# Side-chain swaps in an antibody Fv directed at an OST-type HTH domain

The target was the HTH OST-type domain of bovine meiosis regulator and mRNA stability factor 1.

Target sequence: SLYLFAKNVRSLLHTYHYQQLFLHEFSMAYSKYVGETLQPKTYGFSSVEELLGAIPQVVWIKGHGHKRIVVLKND

Starting Fv, with each chain numbered sequentially: VH: QVQLVQSGAEVKKPGASVKVSCKAFGYTFTDSEMHWVRQAPGQGLEWVGWIYPGDGDTNYAQKFQGRVTMTRDTSISTAYMELSRLRSDDTAVYYCARDSVDSDILFALDYWGQGTMVTVSS VL: DIQMTQSPSSVSASVGDRVTIACRASQSVLNFLNWYQQRPGKAPQLLIYAASSLHSGVPSRFSGSGSGTDFTLTINSLQPEDFATYYCQQPLIDPLTFGGGTKLEIK

Backbone model:
Amino acid sequence: SLYLFAKNVRSLLHTYHYQQLFLHEFSMAYSKYVGETLQPKTYGFSSVEELLGAIPQVVWIKGHGHKRIVVLKND
Amino acid sequence: QVQLVQSGAEVKKPGASVKVSCKAFGYTFTDSEMHWVRQAPGQGLEWVGWIYPGDGDTNYAQKFQGRVTMTRDTSISTAYMELSRLRSDDTAVYYCARDSVDSDILFALDYWGQGTMVTVSS
Amino acid sequence: DIQMTQSPSSVSASVGDRVTIACRASQSVLNFLNWYQQRPGKAPQLLIYAASSLHSGVPSRFSGSGSGTDFTLTINSLQPEDFATYYCQQPLIDPLTFGGGTKLEIK
């Protein structure tokens, strides 16, 4: 469910010193952290970017092109 | 070698418009945001907004919303900033500055144009 | 909007001195804090990005530290070419905002 995904994303980003990660590295980092391949289709989305866009209470994506980063939202 | 070259100084009357250009050299123009920052004489730096030349998306500081338009022409790697309904407190040097194209996590204005002085006086 | 407060607004110092400039953000900007140097009559130049990373070609006497809301630029062994105005700037949340600047004057 999106709830478990959001929880895992929060936990993953807390392992980074600045709680952020390049979008193009996200799928591999998440899959490694959780121990199984991230499949956006399991959640009803066609891409990692669309899936992350469904949890705006947890993260947002800053930047354009190759400089897009996933940033943990302040509580 | 990265370089941003801006159009020359402008003298305008209140109520007129000014359009400043910024031509980019030495990098892929569509890869990063182009920012505009102004500095009134003897004052600090004030962000005006950005344009992303890749798709033309823009974001403007609220103070300039409705008076500023940022555009680009990707065929000549040139960004433009047009400011309308000028008033005396728009007198400033206007800089273009690119966001870094470095693939590391970096949001910083690493190269700046030489500045364009816009003077608004009656 | 995130307000960036710099202190002091000006400082006089001698060649060889250590100078420290403070920057405070009104809310956390994580490590997203840049420092720019502006010499009289010139465009600003990037000095430090990501709070503490020196931009290419910047002398090692410059250093940056801090995270969250409180940041510091330090110049060790001040040189004559260092007299300029220094600005902090947060790039995290639009509108991008700059500190008010710190003018460094040589005694």
């Amino acid at each position: 469910s999106l709830y478990l995904f959001a929880k895992n994303v929060r936990s993953l980003l807390h392992t980074y010193h600045y709680q952020q990660l390049f979008l193009h590295e996200f799928s591999m980092a998440y899959s490694k952290y959780v121990g199984e391949t991230l499949q956006p289709k399991t959640y009803g989305f066609s891409s990692v970017e669309e899936l992350l866009g469904a949890i705006p209470q947890v993260v947002w994506i800053k930047g354009h092109g190759h400089k897009r980063i996933v940033v943990l939202k302040n509580d | 070698q990265v370089q941003l070259v801006q159009s020359g100084a402008e003298v305008k009357k209140p109520g007129a418009s000014v359009k400043v250009s910024c031509k980019a050299f030495g990098y892929t123009f569509t890869d990063s945001e182009m920012h505009w920052v102004r500095q009134a004489p003897g004052q600090g730096l004030e962000w005006v907004g950005w344009i992303y030349p890749g798709d033309g998306d823009t974001n403007y500081a609220q103070k300039f919303q409705g008076r500023v338009t940022m555009t680009r022409d990707t065929s000549i790697s040139t960004a433009y900033m047009e400011l309308s309904r000028l008033r005396s407190d728009d007198t400033a040097v206007y800089y273009c500055a690119r966001d870094s194209v470095d693939s590391d996590i970096l949001f910083a204005l690493d190269y700046w144009g030489q500045g364009t002085m816009v003077t608004v006086s009656s | 909007d995130i307000q960036m407060t710099q202190s002091p607004s000006s400082v006089s110092a001698s060649v060889g001195d250590r100078v420290t400039i403070a920057c405070r953000a009104s809310q956390s900007v994580l490590n997203f804090l840049n420092w720019y140097q502006q010499r009289p009559g010139k465009a600003p130049q990037l000095l430090i990005y990501a709070a503490s990373s020196l931009h290419s070609g910047v002398p090692s006497r410059f250093s940056g530290s801090g995270s969250g809301t409180d940041f510091t630029l330090t110049i060790n062994s001040l040189q004559p070419e260092d007299f300029a105005t220094y600005y902090c700037q947060q790039p995290l949340i639009d509108p991008l905002t700059f500190g008010g600047g710190t003018k460094l004057e040589i005694k």

All structures and binding outcomes described here were predicted by computation, and none came from an assay.

## 1. Heavy Glu33Tyr and Ser103Lys

The first round combined heavy Glu33Tyr in CDR-H1 with heavy Ser103Lys in CDR-H3, and predicted binding was far weaker. Heavy Glu33 had lain against target His64 and hydrogen-bonded to it, whereas heavy Ser103 had only grazed target Phe22. The variant could not be placed reliably on the target. Losing a carboxylate suited to the histidine ring was a plausible cause, although the swaps were not separated. The starting Fv remained the template, the best design so far on which each round built.

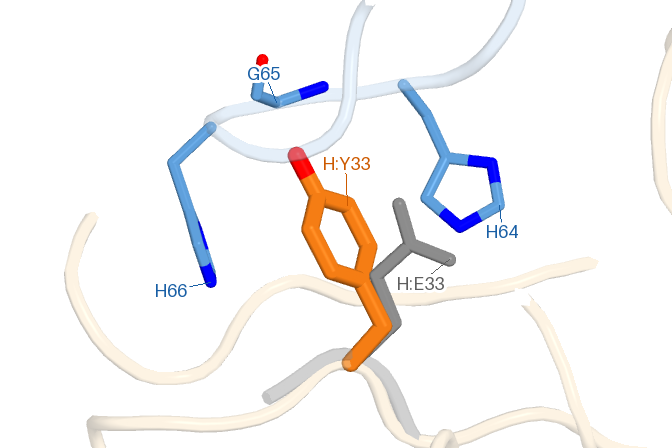
Heavy Glu33Tyr near target His64, Gly65 and His66, with the old binder overlaid on the new pose, the old side chain gray, the new one orange and target residues blue. Dashes in these pictures mark polar contacts in a single prediction; a bond that most other predictions lack is treated as absent in the text.

## 2. Heavy Tyr52Leu and Phe107Tyr, light Phe32Leu

Heavy Tyr52Leu in CDR-H2, heavy Phe107Tyr in CDR-H3 and light Phe32Leu in CDR-L1 together made predicted binding much weaker. In the template, heavy Tyr52 met target His64, heavy Phe107 covered target Lys62, Gly63 and Ile69, and light Phe32 rested on target Gln20 and Ile69. No dependable pose emerged. Removing two flat rings and adding a hydroxyl to a third may have disrupted this packing, and none of the swaps was kept.

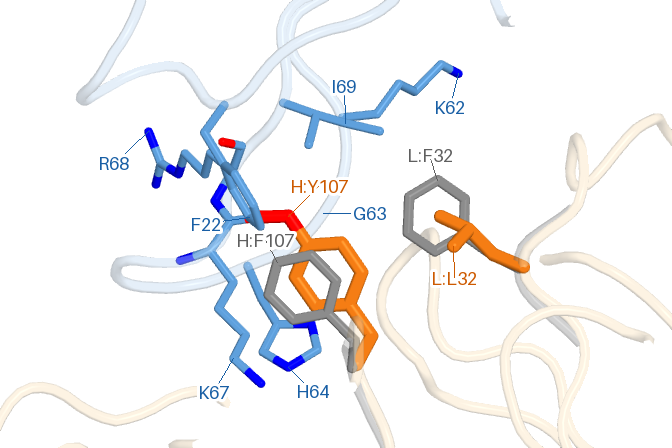
Heavy Phe107Tyr and light Phe32Leu, with the old binder overlaid on the new pose, near target Phe22, Lys62, Gly63, His64, Lys67 and Ile69.

## 3. Heavy Ser103Tyr

Heavy Ser103Tyr left predicted binding essentially unchanged. Where serine had brushed target Phe22, the larger ring packed against both Phe22 and His66, and heavy Asp31 also settled against target His66. The added contact brought no evident benefit, so the template kept serine.

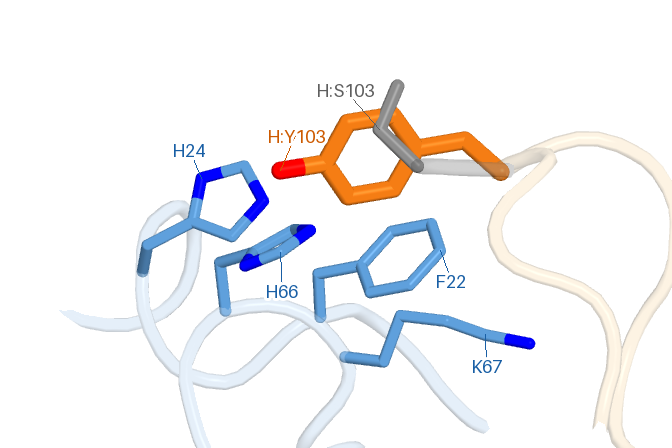
Heavy Ser103Tyr beside target Phe22, His24, His66 and Lys67.

## 4. Heavy Trp50Tyr and light Phe32His

Pairing heavy Trp50Tyr in CDR-H2 with light Phe32His gave stronger predicted binding. Heavy Tyr50 packed against target His64 as tryptophan had, while light His32 exchanged packing on target Gln20 and Ile69 for a hydrogen bond to Gln20. Elsewhere, heavy Asp57 gained a hydrogen bond to target His64, and light Asp94 a salt bridge to target Lys62. Unlike a phenyl ring, imidazole can hydrogen-bond to a glutamine amide, but this round alone could not assign the gain. Both swaps entered the template.

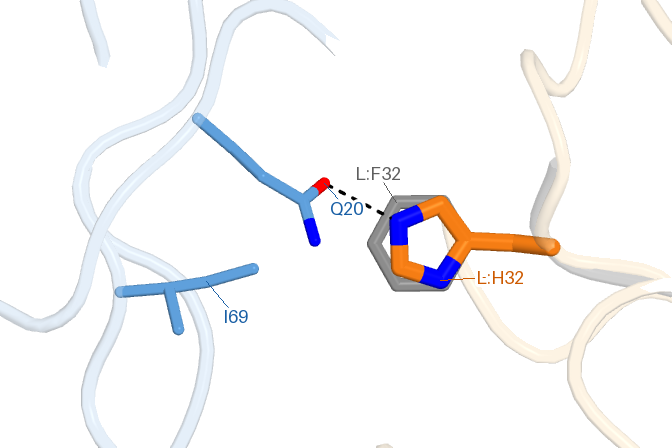
Light Phe32His beside target Gln20 and Ile69.

## 5. Heavy Tyr50Trp

With the reversal heavy Tyr50Trp, predicted binding stayed about level. Either ring lay against target His64. Heavy Asp57 lost its bond to that histidine, heavy Asp99 its salt bridge to target Lys67, and light Leu92 its packing on target Trp60. In possible compensation, heavy Asp102 formed a backbone hydrogen bond with target Lys67, and light Leu30 reached target Tyr18. Because this variant differed from the start only by light His32, that residue probably accounted for most of the preceding gain. The template retained heavy Tyr50.

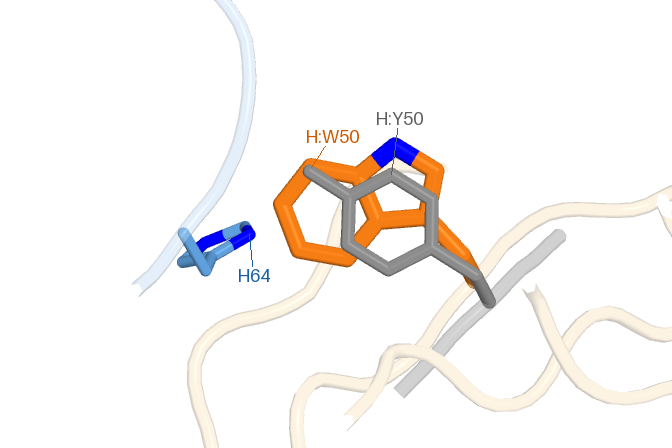
Heavy Tyr50Trp next to target His64.

## 6. Heavy Glu33Asn, Tyr50Ser and Ser103Phe

The heavy-chain swaps Glu33Asn, Tyr50Ser and Ser103Phe produced far weaker predicted binding and were discarded. No trustworthy complex was obtained. Heavy Glu33 and Tyr50 had both held target His64, so removing a charge and a ring there seemed a likelier cause than enlarging heavy Ser103, where tyrosine had been tolerated.

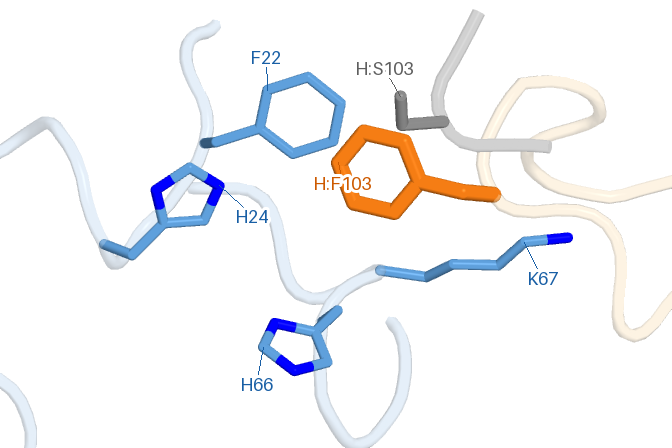
Heavy Ser103Phe with target Phe22, His24, His66 and Lys67.

## 7. Heavy Leu106Ile

Heavy Leu106Ile in CDR-H3 made no appreciable difference to predicted binding. Both isomers packed against target Phe22, consistent with their similar size and hydrophobicity. Light Leu30 gained contact with target Tyr18, while light Ile93 lost contact with target Trp60. The template was left as it was.

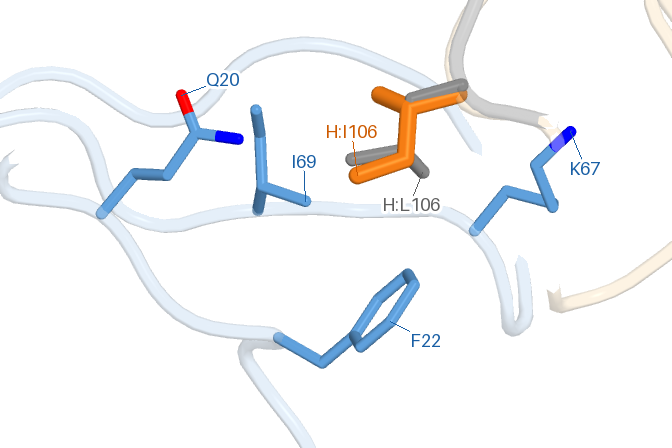
Heavy Leu106Ile among target Gln20, Phe22, Lys67 and Ile69.

## 8. Heavy Tyr52Thr

After the single swap heavy Tyr52Thr, predicted binding was far weaker. Tyrosine had rested against target His64, and with threonine the Fv had no reliable placement. A short, branched side chain presumably could not replace the reach and flat face of the ring. Tyrosine was kept.

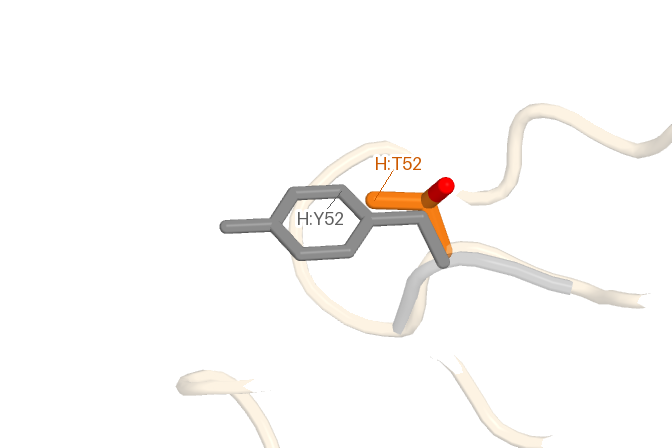
Heavy Tyr52Thr, with the old binder overlaid on the new pose and no target residue near enough to draw.

## 9. Heavy Asp57Ser

Heavy Asp57Ser in CDR-H2 led to slightly weaker predicted binding and was not adopted. Aspartate had hydrogen-bonded to target His64, which the shorter, neutral serine only skimmed, and light Leu30 picked up contact with target Tyr18. The small penalty suggested that the aspartate had a supporting role.

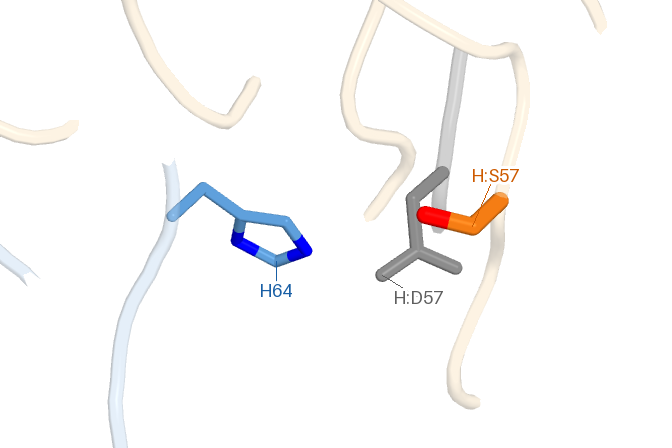
Heavy Asp57Ser beside target His64.

## 10. Heavy Ser103Arg

For heavy Ser103Arg, predicted binding was comparable to that of the template, which was retained. Serine's faint contact with target Phe22 gave way to arginine packing on target His66. Heavy Leu106 added a backbone hydrogen bond to target Lys67, and light Leu30 met target Tyr18. Since a long cation was tolerated here, heavy Glu33Tyr became the more likely source of the loss in round 1.

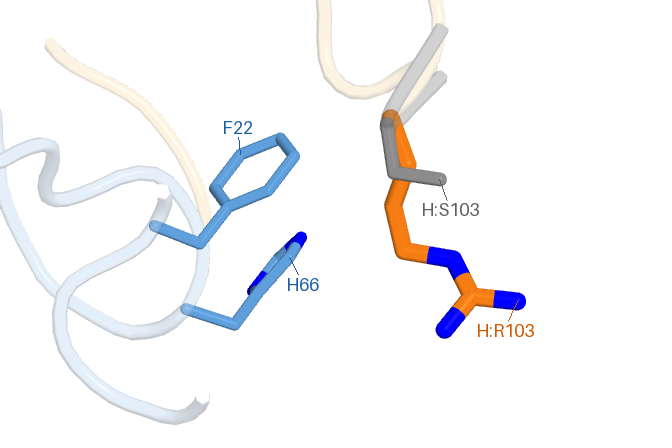
Heavy Ser103Arg near target Phe22 and His66.

## 11. Heavy Tyr52Gln

Heavy Tyr52Gln resulted in much weaker predicted binding and was set aside. As with threonine, no credible pose was found. Glutamine is longer and can form hydrogen bonds, so its failure suggested that length and polarity were no substitute for aromatic packing against target His64.

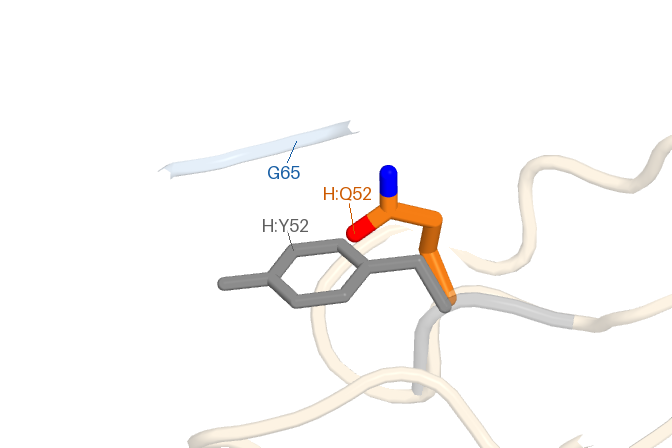
Heavy Tyr52Gln near target Gly65, with the old binder overlaid on the new pose.

## 12. Heavy Tyr52Asn and Ser103Met, light Ser28Gly

When heavy Tyr52Asn and Ser103Met were combined with light Ser28Gly in CDR-L1, predicted binding was again far weaker, and the template stood. The new pose was too uncertain to interpret. Light Ser28 had made no consistent target contact, and heavy Ser103 had scarcely reached target Phe22. Given rounds 8 and 11, losing the heavy Tyr52 ring beside target His64 was probably enough to explain the result.

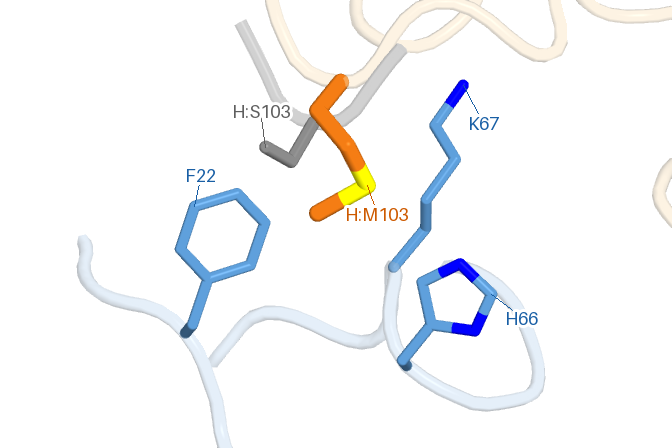
Heavy Ser103Met with target Phe22, His66 and Lys67.

## 13. Heavy Asp31Ser and Leu106Ile, light Pro91Met

Heavy Asp31Ser in CDR-H1, heavy Leu106Ile and light Pro91Met in CDR-L3 jointly made predicted binding stronger. Heavy Ser31 stayed at the fringe of target His66, and light Met91 preserved proline's backbone hydrogen bond to target Lys62, although light Asp94 lost its salt bridge to that lysine.

The main change lay in CDR-H3. Heavy residue 106 gave up packing on target Phe22 and took over a backbone hydrogen bond to target Lys67 from heavy Ile105, which now lay against target Gln20, Phe22 and Ile69. Seating an aliphatic side chain on this largely nonpolar strand surface may have helped. Heavy Leu106Ile alone had been neutral, however, and no single swap could be credited. All three were carried forward.

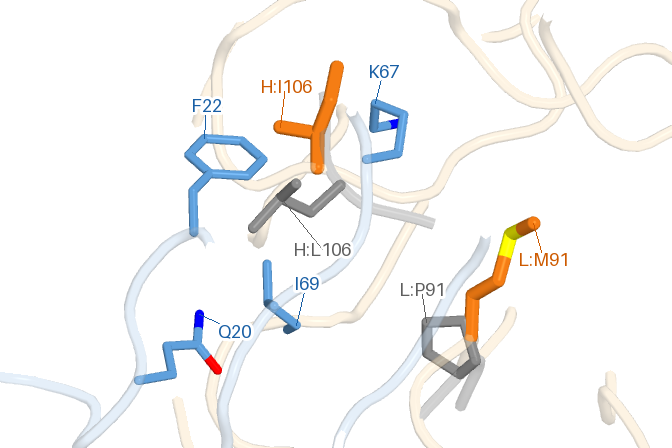
Heavy Leu106Ile and light Pro91Met with target Gln20, Phe22, Lys67 and Ile69.

## 14. Light Leu96Asn

Light Leu96Asn in CDR-L3 yielded stronger predicted binding and joined the template. Neither leucine nor the more polar asparagine touched the target consistently. Heavy Asp57 gained packing against target His64, while heavy Phe107 lost it against target Gly63. An indirect adjustment of neighbouring loops was possible, but the contacts did not explain the gain.

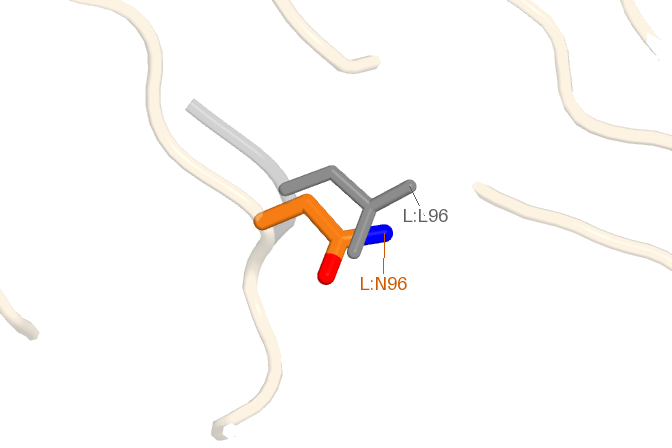
Light Leu96Asn, with no target residue close enough to be shown.

## 15. Light His32Phe

The reversal light His32Phe made predicted binding far weaker. The hydrogen bond to target Gln20 was replaced by packing on target Gln20, Lys62 and Ile69. Heavy Ile105 lost its packing on target Gln20 and Leu21, as did heavy Asp57 on target His64. New backbone hydrogen bonds, from heavy Val101 to target His66 and heavy Ile105 to target Lys67, did not compensate, nor did contact between heavy Ile106 and target Ile69. In agreement with rounds 4 and 5, target Gln20 appeared to favor a polar partner, and histidine was retained.

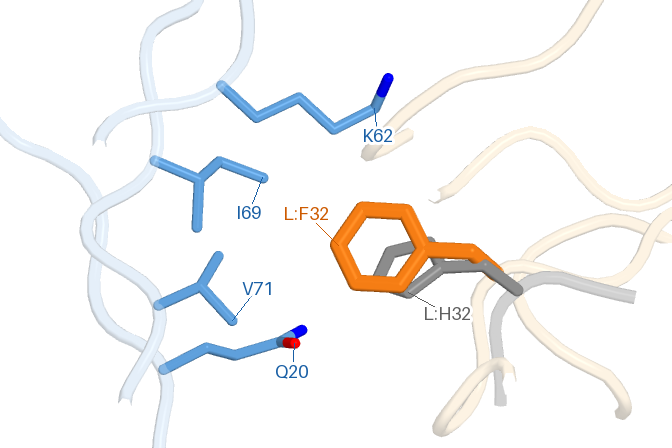
Light His32Phe among target Gln20, Lys62, Ile69 and Val71.

## 16. Heavy Tyr50Trp

Repeated on the current template, heavy Tyr50Trp gave weaker predicted binding and was rejected. Tryptophan still met target His64, but heavy Asp57 lost both its hydrogen bond and its packing there, perhaps displaced by the bulkier ring. The same swap had cost that bond without penalty in round 5, when new contacts arose elsewhere. None arose here, which might explain the difference.

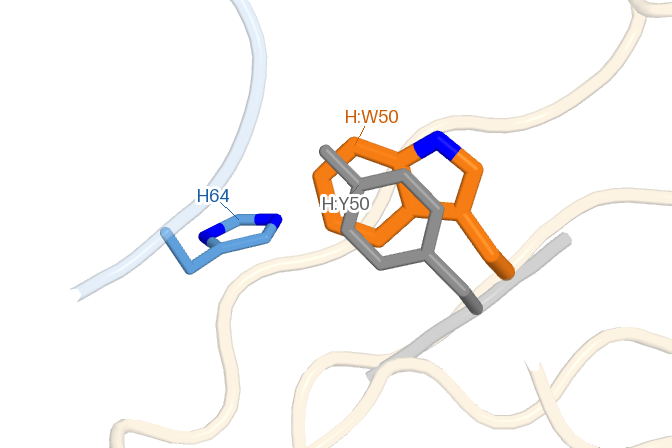
Heavy Tyr50Trp alongside target His64.

## 17. Heavy Ser31His and Asp104Tyr

With heavy Ser31His and the CDR-H3 swap heavy Asp104Tyr, predicted binding was weaker, and neither was kept. The old residues had grazed target His66 and Phe22, respectively, and the larger rings found no steady partner. Heavy Ile105 regained its backbone hydrogen bond to target Lys67 but withdrew from target Gln20 and Leu21. Heavy Phe107 recovered contact with target Gly63, while heavy Asp57 lost packing on target His64. The resemblance to round 15 suggested that the seating of heavy Ile105 and Asp57 mattered.

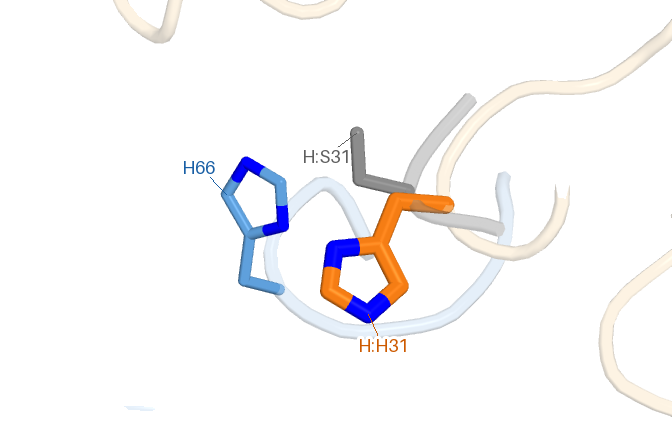
Heavy Ser31His near target His66.

## The final design and what the predictions favored

The best design was the template from round 14, carrying heavy Asp31Ser, Trp50Tyr and Leu106Ile with light Phe32His, Pro91Met and Leu96Asn. Its predicted binding was far stronger than that of the starting Fv, and its interface was modelled with moderate confidence.

Final Fv: VH: QVQLVQSGAEVKKPGASVKVSCKAFGYTFTSSEMHWVRQAPGQGLEWVGYIYPGDGDTNYAQKFQGRVTMTRDTSISTAYMELSRLRSDDTAVYYCARDSVDSDIIFALDYWGQGTMVTVSS VL: DIQMTQSPSSVSASVGDRVTIACRASQSVLNHLNWYQQRPGKAPQLLIYAASSLHSGVPSRFSGSGSGTDFTLTINSLQPEDFATYYCQQMLIDPNTFGGGTKLEIK

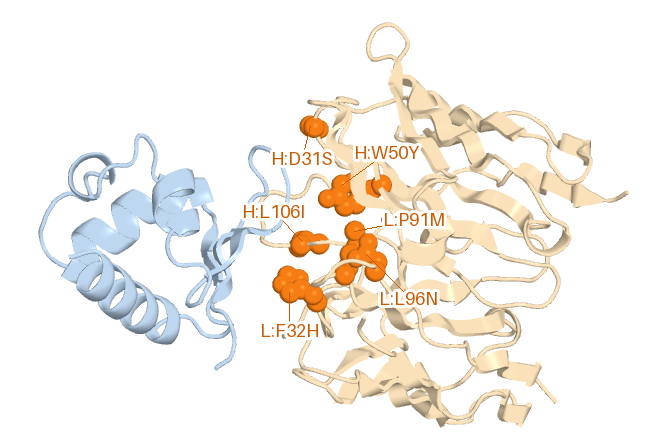
The final complex, with the target pale blue, the binder pale orange and side chains that differ from the start as orange spheres.

The predictions favored surrounding the target loop residue His64 with aromatic and acidic side chains. Heavy Tyr52 was the clearest requirement, and tyrosine equalled or surpassed tryptophan at heavy position 50. Heavy Asp57 contributed modestly, while heavy Glu33 appeared important but was never changed alone. Target Lys67 was held by the carboxylate of heavy Asp99 and by backbone hydrogen bonds with heavy Ser100 and Ile106.

On the target's strands, the favored arrangement paired Gln20 with a hydrogen-bonding histidine at light position 32 and placed the hydrophobic heavy Ile105 and Phe107 over the surface around target Phe22 and Ile69. Light Met91 and Leu92 made backbone hydrogen bonds with target Lys62, light Leu92 and Ile93 covered target Trp60, and light Asn31 met the target loop residue Tyr18, although these contacts were not tested individually.

The predictions argued against removing the ring at heavy position 52, returning to phenylalanine at light position 32, or placing large rings at heavy positions 31 and 104 together. Extra bulk at heavy position 103 added contact without benefit. Overall, they favored chemistry matched to target His64 and Gln20 over simply touching more of the surface.